An arginine on a helix stands out at this binding site, which also includes a second arginine on a strand and a loop bearing a lysine and two isoleucines. The target is a YbgC/YbaW family acyl-CoA thioester hydrolase from Carnobacterium, and the binder is a 64-residue minibinder.

Target sequence: MKLEPYYRKVFFYETDQMGIVHHSNVIRWFEEARFDLLDQLGYGSGFLEEEGLGSPVLDVACQYKTMVRFNDELTIRIGVKSNSSARLTFNYLVLHGDKIAASGETTHCFINKAGKIISLKRQYPVLYQTLEQLKEENK

Starting binder: DMILRDSDGVPYRLSEVAEALGLSDSDYEVDVEPDGSAYYQLKSEPDGMYTNQEFADLARAALQ

A model of the two together, with the target as the first chain:
């Protein structure tokens, strides 16, 4: 499966007076990359809205390796680390040139309009199988 | 037999929860995550699942 990484530039509002990125913004970049991936798969925000699904974050982990600054151009690679009936874990690499600036993981579930956790395997079997393929490609 | 805790922390065996709700084994699915968390999907309610706590809370409500 051919998917593009997420590309973005560090914006001024994401930095302090010295032009250094506040660490919390990296977690926001994970979210951007996740929705970009879902958009490329055809399961982006429009799909979630039409189906009445939420995708809350259950866990976030981030390791900060190098500082990034205003106007740095970043490549964010996202993969599927694990995929079960009820939970989905992505992993992330934030790249600045050849260097890893940060890495991390997020874990999610999907909830319906009533706030109940759903089984992707049973209710969205095509999406589930696509995520399984991405997991196998991420090994 | 799995142990479920309701919102007050009261333990129930899964068999006790199923009995309280009038469920046979063929009436629901159990999905277990690697960390031991479980989710319960009633075949009568195919659009969502219950957590351990929610499923036990249903049993508690049914026993009152």
């Amino acid at each position: 499966m051919k998917l593009e990484p997420y590309y973005r530039k560090v914006f001024f509002y994401e930095t302090d007076q010295m032009g250094i990125v506040h660490h919390s913004n990296v977690i926001r970049w994970f979210e951007e990359a996740r929705f970009d991936l879902l958009d490329q798969l055809g399961y982006g925000s429009g799909f979630l809205e039409e189906e009445g699904l939420g995708s809350p974050v259950l866990d976030v982990a981030c390791q900060y390796k190098t500082m990034v600054r205003f106007n740095d151009e970043l490549t964010i690679r996202i993969g599927v680390k694990s995929n079960s009936s009820a939970r989905l874990t992505f992993n992330y690499l934030v790249l600045h040139g050849d260097k890893i600036a940060a890495s991390g993981e997020t874990t999610h579930c999907f909830i319906n309009k009533a706030g109940k956790i759903i089984s992707l395997k049973r209710q969205y079997p095509v999406l589930y199988q696509t995520l399984e393929q991405l997991k196998e490609e991420n090994k | 037999d799995m142990i479920l805790r309701d919102s007050d922390g009261v333990p129930y065996r899964l068999s006790e929860v199923a009995e309280a709700l009038g469920l046979s084994d063929s009436d629901y699915e159990v999905d277990v995550e690697p960390d031991g968390s479980a989710y319960y999907q009633l075949k009568s309610e195919p659009d969502g699942m219950y957590t351990n706590q929610e499923f036990a809370d249903l049993a508690r409500a049914a026993l009152q």

All structures and outcomes here are computed predictions, with no measurements behind them. Each step makes one mutation in the best design so far.

## Step 1: position 41

How does changing glutamine 41 to tryptophan affect the binder's recognition of the target?

Result: Predicted recognition improves greatly, and the mutation is kept. On its strand, Gln41 hydrogen-bonds to target Arg122, whereas Trp41 rests against it, probably offering the flat arginine group a broad surface. Binder Glu29 also gains a salt bridge to Arg122, and binder Asp47 a backbone hydrogen bond to target Gln123, though binder Met49 loses packing against target Ile117 and Ile118.

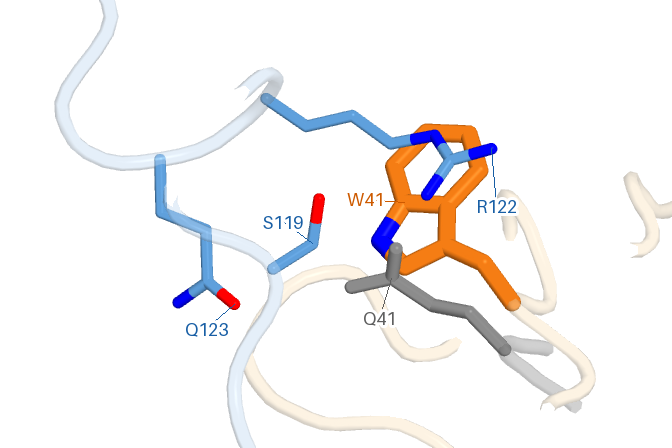
Glutamine 41 (gray) to tryptophan (orange), with target Ser119, Arg122 and Gln123 in blue. Throughout, dashed lines are the polar contacts of just the one model drawn; the text counts only contacts that most of the models share.

## Step 2: position 45

What impact does changing glutamate 45 to aspartate have on binding strength?

Result: Predicted strength is essentially unaffected, so Glu45 stays. Neither acid makes a lasting target contact from this loop. A new backbone hydrogen bond from binder Pro46 to target Gln123 brings no evident benefit.

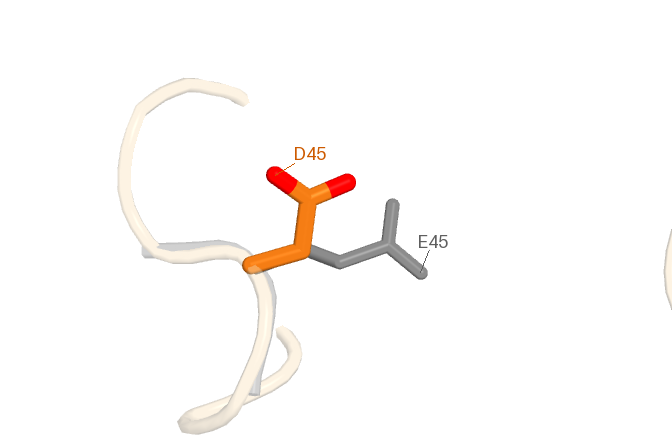
Glutamate 45 to aspartate, with no target residue near enough to show.

## Step 3: position 50

Would the binder bind better or worse after changing tyrosine 50 to lysine?

Result: Worse, by prediction, so Tyr50 stays. This loop tyrosine only grazes target Lys116. Its replacement puts a positive charge beside that lysine, and the two probably repel.

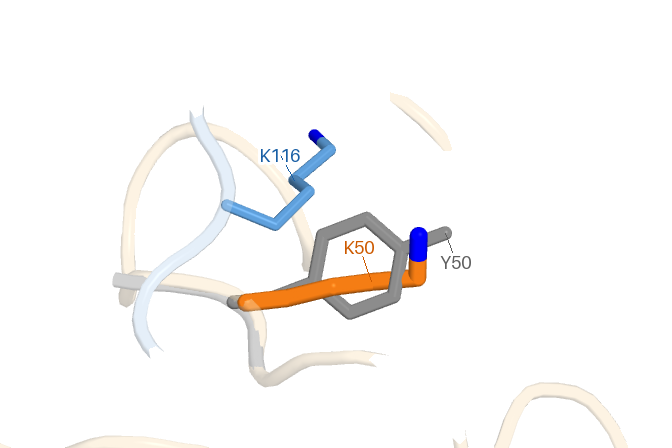
Tyrosine 50 to lysine, with target Lys116.

## Step 4: position 33

How does changing glutamate 33 to alanine affect the thermodynamic favourability of binding?

Result: Computed favourability drops sharply, and Glu33 stays. From its strand, the glutamate hydrogen-bonds to target Ser84 and the backbone of Ala86 while lying against Arg87. Alanine keeps only the Arg87 contact, suggesting that the hydrogen bonds matter.

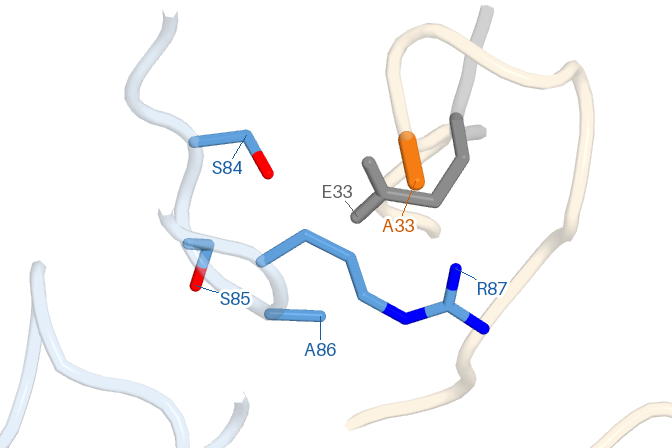
Glutamate 33 to alanine, with target Ser84, Ser85, Ala86 and Arg87.

## Step 5: position 29

What does changing glutamate 29 to arginine do to recognition of the target?

Result: Predicted recognition suffers, and the mutation is dropped. Glu29, on a strand, packs and forms a salt bridge with target Arg122, which Arg29 hardly reaches. Swapping attraction for like charge is the likely cost. Binder Asp47 also loses its backbone bond to target Gln123.

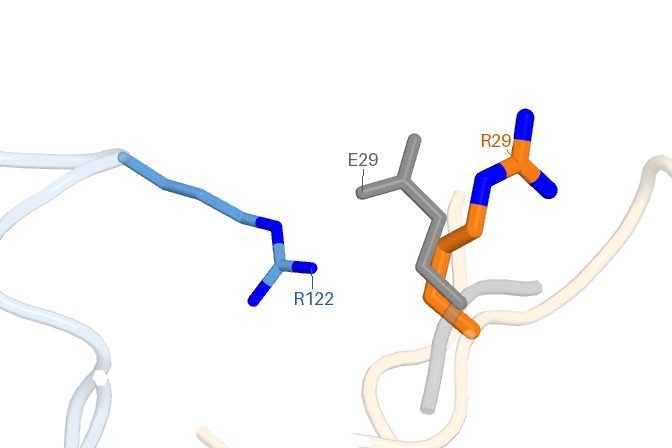
Glutamate 29 to arginine, with target Arg122.

## Step 6: position 54

Can you identify the impact of changing glutamate 54 to glutamine on binding strength?

Result: Modelled strength increases, and the mutation is kept. Glu54, on a helix, merely brushes target Lys116. Gln54 hydrogen-bonds to the backbone of target Gly115, perhaps because an amide can donate a hydrogen bond where a carboxylate cannot. The binder's loop also gains contacts: Glu45 forms a salt bridge with Lys116, Asp47 packs against that lysine, and the Pro46 backbone bonds to target Gln123.

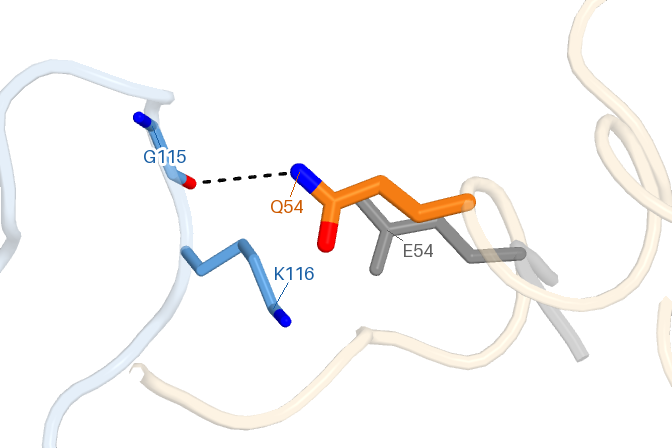
Glutamate 54 to glutamine, with target Gly115 and Lys116.

## Step 7: position 52

Is binding better or worse after changing asparagine 52 to aspartate?

Result: Neither; it is expected to be similar, so Asn52 stays. This helix position has no stable target contact with either residue, which may explain why the added charge matters little.

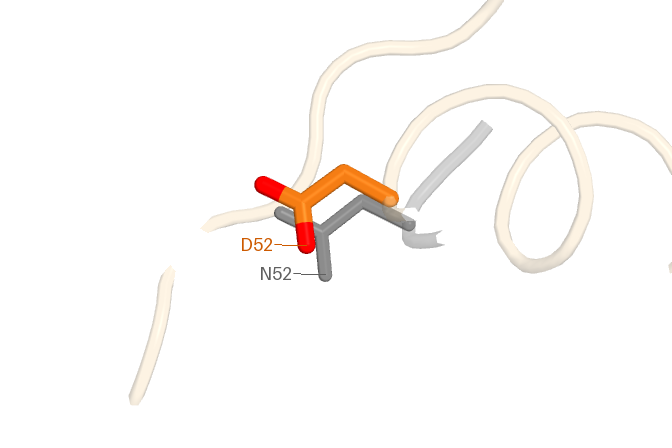
Asparagine 52 to aspartate, with no target residue near enough to show.

## Step 8: position 47

How is the favourability of binding affected by changing aspartate 47 to tyrosine?

Result: It is predicted to fall steeply, and Asp47 stays. Tyrosine preserves this loop position's backbone bonds to target Asn112 and Gln123 but loses the packing and salt bridge with Lys116, probably the main cost. Binder Pro46 and Gly48 lose backbone bonds to the target too, and a new hydrogen bond from binder Tyr50 to Lys116 does not compensate.

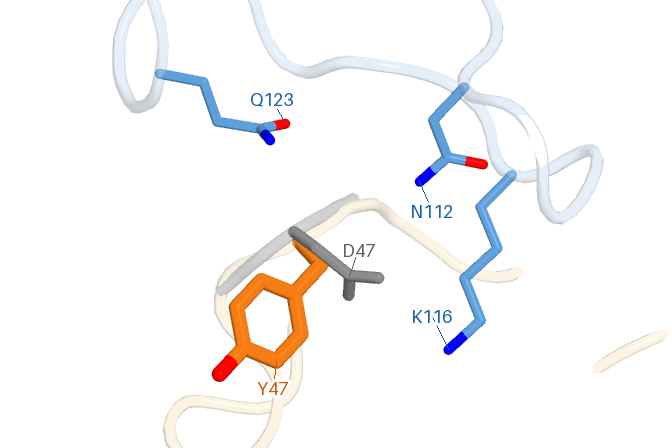
Aspartate 47 to tyrosine, with target Asn112, Lys116 and Gln123.

## Step 9: position 41

How well does the binder recognise the target after changing tryptophan 41 to lysine?

Result: Predicted recognition suffers badly, so Trp41 stays. The ring now spans target Ser119, Arg122 and Gln123, while lysine touches only Arg122, whose charge it shares. Binder Pro46 and Asp47 also lose contacts. Both the narrower shape and the charge may contribute.

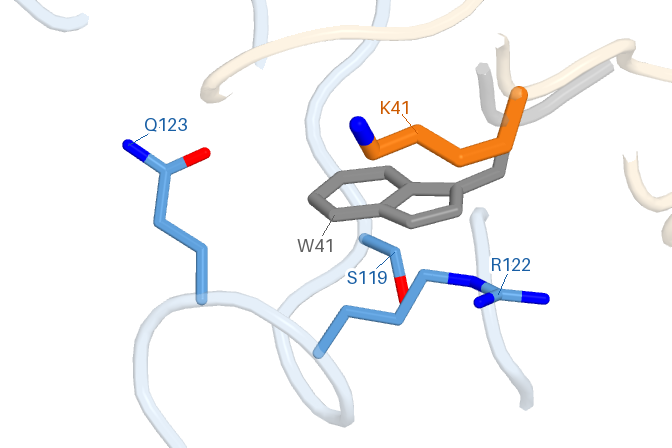
Tryptophan 41 to lysine, with target Ser119, Arg122 and Gln123.

## Step 10: position 45

What happens to binding strength on changing glutamate 45 to methionine?

Result: Computed strength increases, and the mutation is kept. The salt bridge to target Lys116 gives way to a hydrogen bond from the Met45 backbone. Binder Tyr50 also bonds to Lys116 and binder Glu33 packs against target Ala86, though binder Pro46 loses its bond to target Gln123. The benefit may come indirectly, from how the loop settles around the lysine.

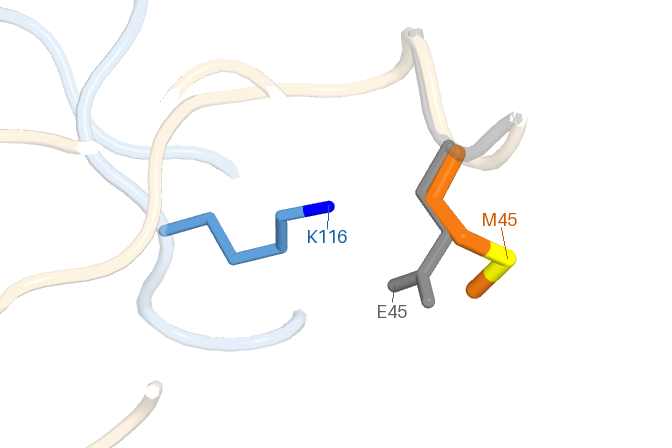
Glutamate 45 to methionine, with target Lys116.

## Step 11: position 33

Would the binder bind better or worse after changing glutamate 33 to glycine?

Result: Far worse, according to the prediction, and Glu33 stays. The glutamate engages target Ser84, Ala86 and Arg87, but the glycine variant cannot be placed reliably, so its contacts are unknown. Glycine removes the hydrogen-bonding side chain and may also loosen the strand.

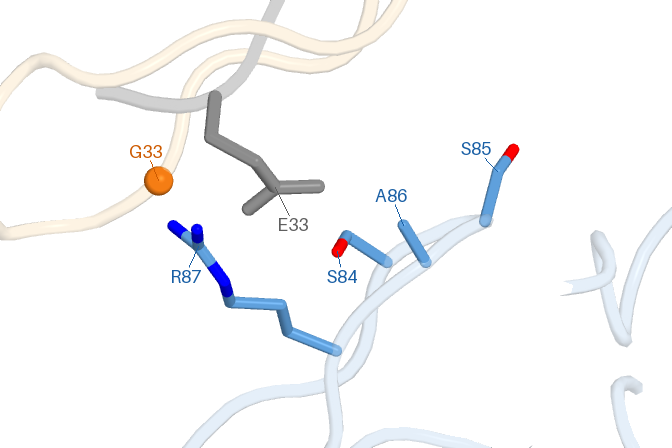
Glutamate 33 to glycine, with target Ser84, Ser85, Ala86 and Arg87.

## Step 12: position 41

How does the favourability of binding respond to changing tryptophan 41 to glutamine?

Result: Modelled favourability goes down greatly, so Trp41 stays. Restoring the original residue keeps packing against target Arg122 but gives up Ser119 and Gln123, and binder Glu33, Met45 and Asp47 lose contacts. The other retained mutations apparently cannot replace the ring.

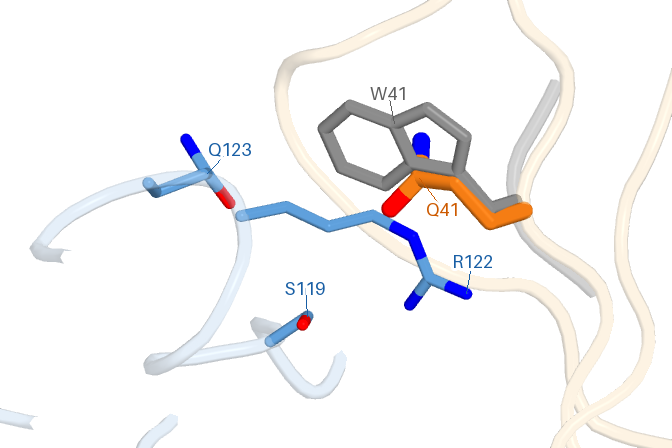
Tryptophan 41 to glutamine, with target Ser119, Arg122 and Gln123.

## Step 13: position 46

What effect does changing proline 46 to glutamine have on recognition?

Result: Recognition is predicted to suffer, and Pro46 stays. Both residues only skim target Gln123, but binder Met45 and Gly48 lose backbone bonds to target Lys116, as does binder Asp47 to Gln123. Proline's rigidity plausibly holds this loop in shape.

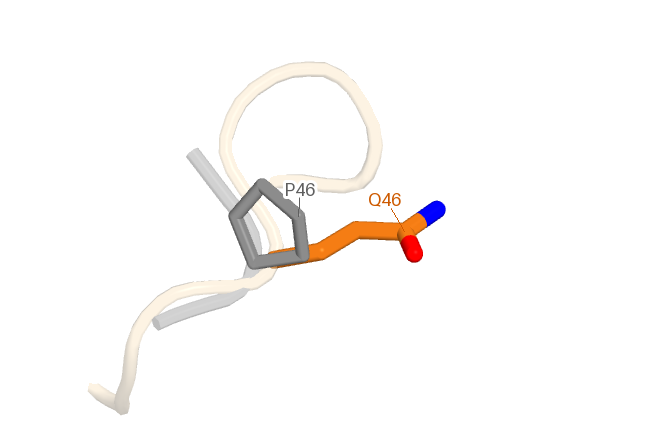
Proline 46 to glutamine, with no target residue near enough to show.

## Step 14: position 29

What is the impact on binding strength of changing glutamate 29 to glutamine?

Result: Predicted strength decreases, so Glu29 stays. The salt bridge to target Arg122 becomes a hydrogen bond, and binder Glu33 loses packing against target Ala86. Since glutamine is similar in size and arginine also fares worse, the negative charge appears to matter.

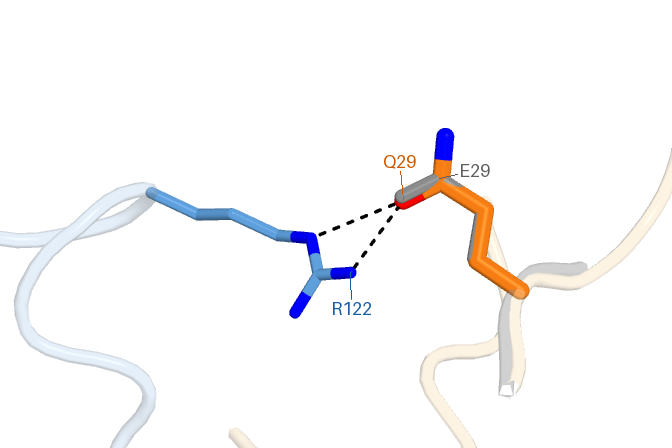
Glutamate 29 to glutamine, with target Arg122.

## Step 15: position 47

Does the binder bind better or worse after changing aspartate 47 to glutamate?

Result: Worse, in the model, and Asp47 stays. Glutamate keeps the backbone bonds to target Asn112 and Gln123 but, despite its charge, loses the salt bridge and packing with Lys116. Binder Met45, Gly48 and Tyr50 also lose hydrogen bonds to that lysine. Like tyrosine, it may be too large here.

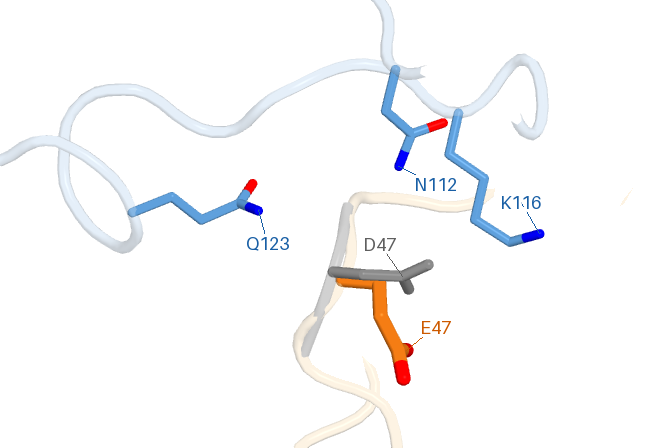
Aspartate 47 to glutamate, with target Asn112, Lys116 and Gln123.

## Step 16: position 41

How is thermodynamic favourability affected by changing tryptophan 41 to glutamate?

Result: Predicted favourability falls sharply, and Trp41 stays. Glu41 trades the ring's broad packing for a salt bridge with target Arg122, while binder Glu29 loses its own bridge there and binder Glu33 loses its contacts with target Ala86. As with lysine and glutamine, the missing ring surface is the likely cause.

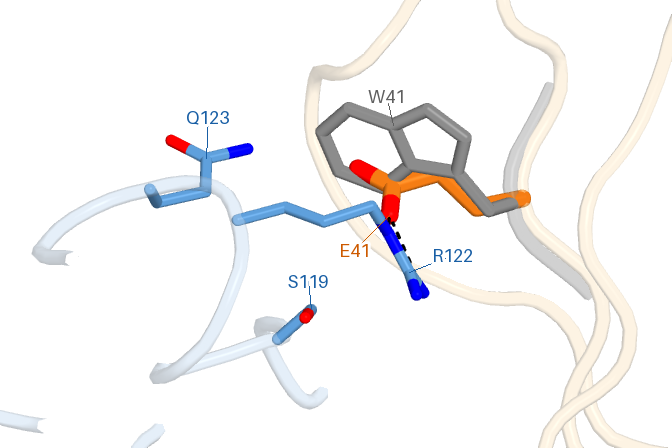
Tryptophan 41 to glutamate, with target Ser119, Arg122 and Gln123.

## What the target wants

The best design overall carries glutamine 41 to tryptophan, glutamate 45 to methionine and glutamate 54 to glutamine. It is predicted to bind far better than the start, with a confidently modelled interface.

Final binder: DMILRDSDGVPYRLSEVAEALGLSDSDYEVDVEPDGSAYYWLKSMPDGMYTNQQFADLARAALQ

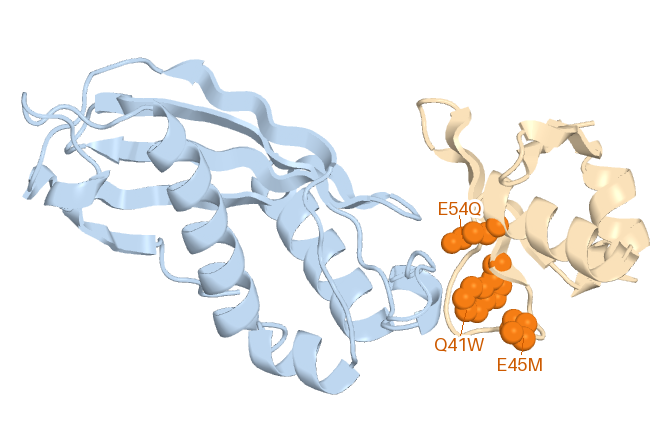
The final complex, with the target pale blue, the binder pale orange and the changed side chains as orange spheres.

The predictions favour a broad aromatic ring at binder position 41, covering target Ser119, Arg122 and Gln123. They also favour well-placed binder acids: Glu29 for target Arg122, Glu33 for target Ser84 and Ala86, and the short Asp47 for target Lys116. Around that lysine, they prefer binder Met45, a rigid Pro46, Tyr50 and the neutral amide of Gln54. Binder Asp31, Asp35, Ser37, Tyr39, Gly48 and Met49 also line the interface, but no step tests them.

The predictions disfavour positive charges facing target Lys116 or Arg122 and, in the binder, neutralising Glu29, trimming Glu33, enlarging Asp47 or giving up the Trp41 ring, even for a salt bridge.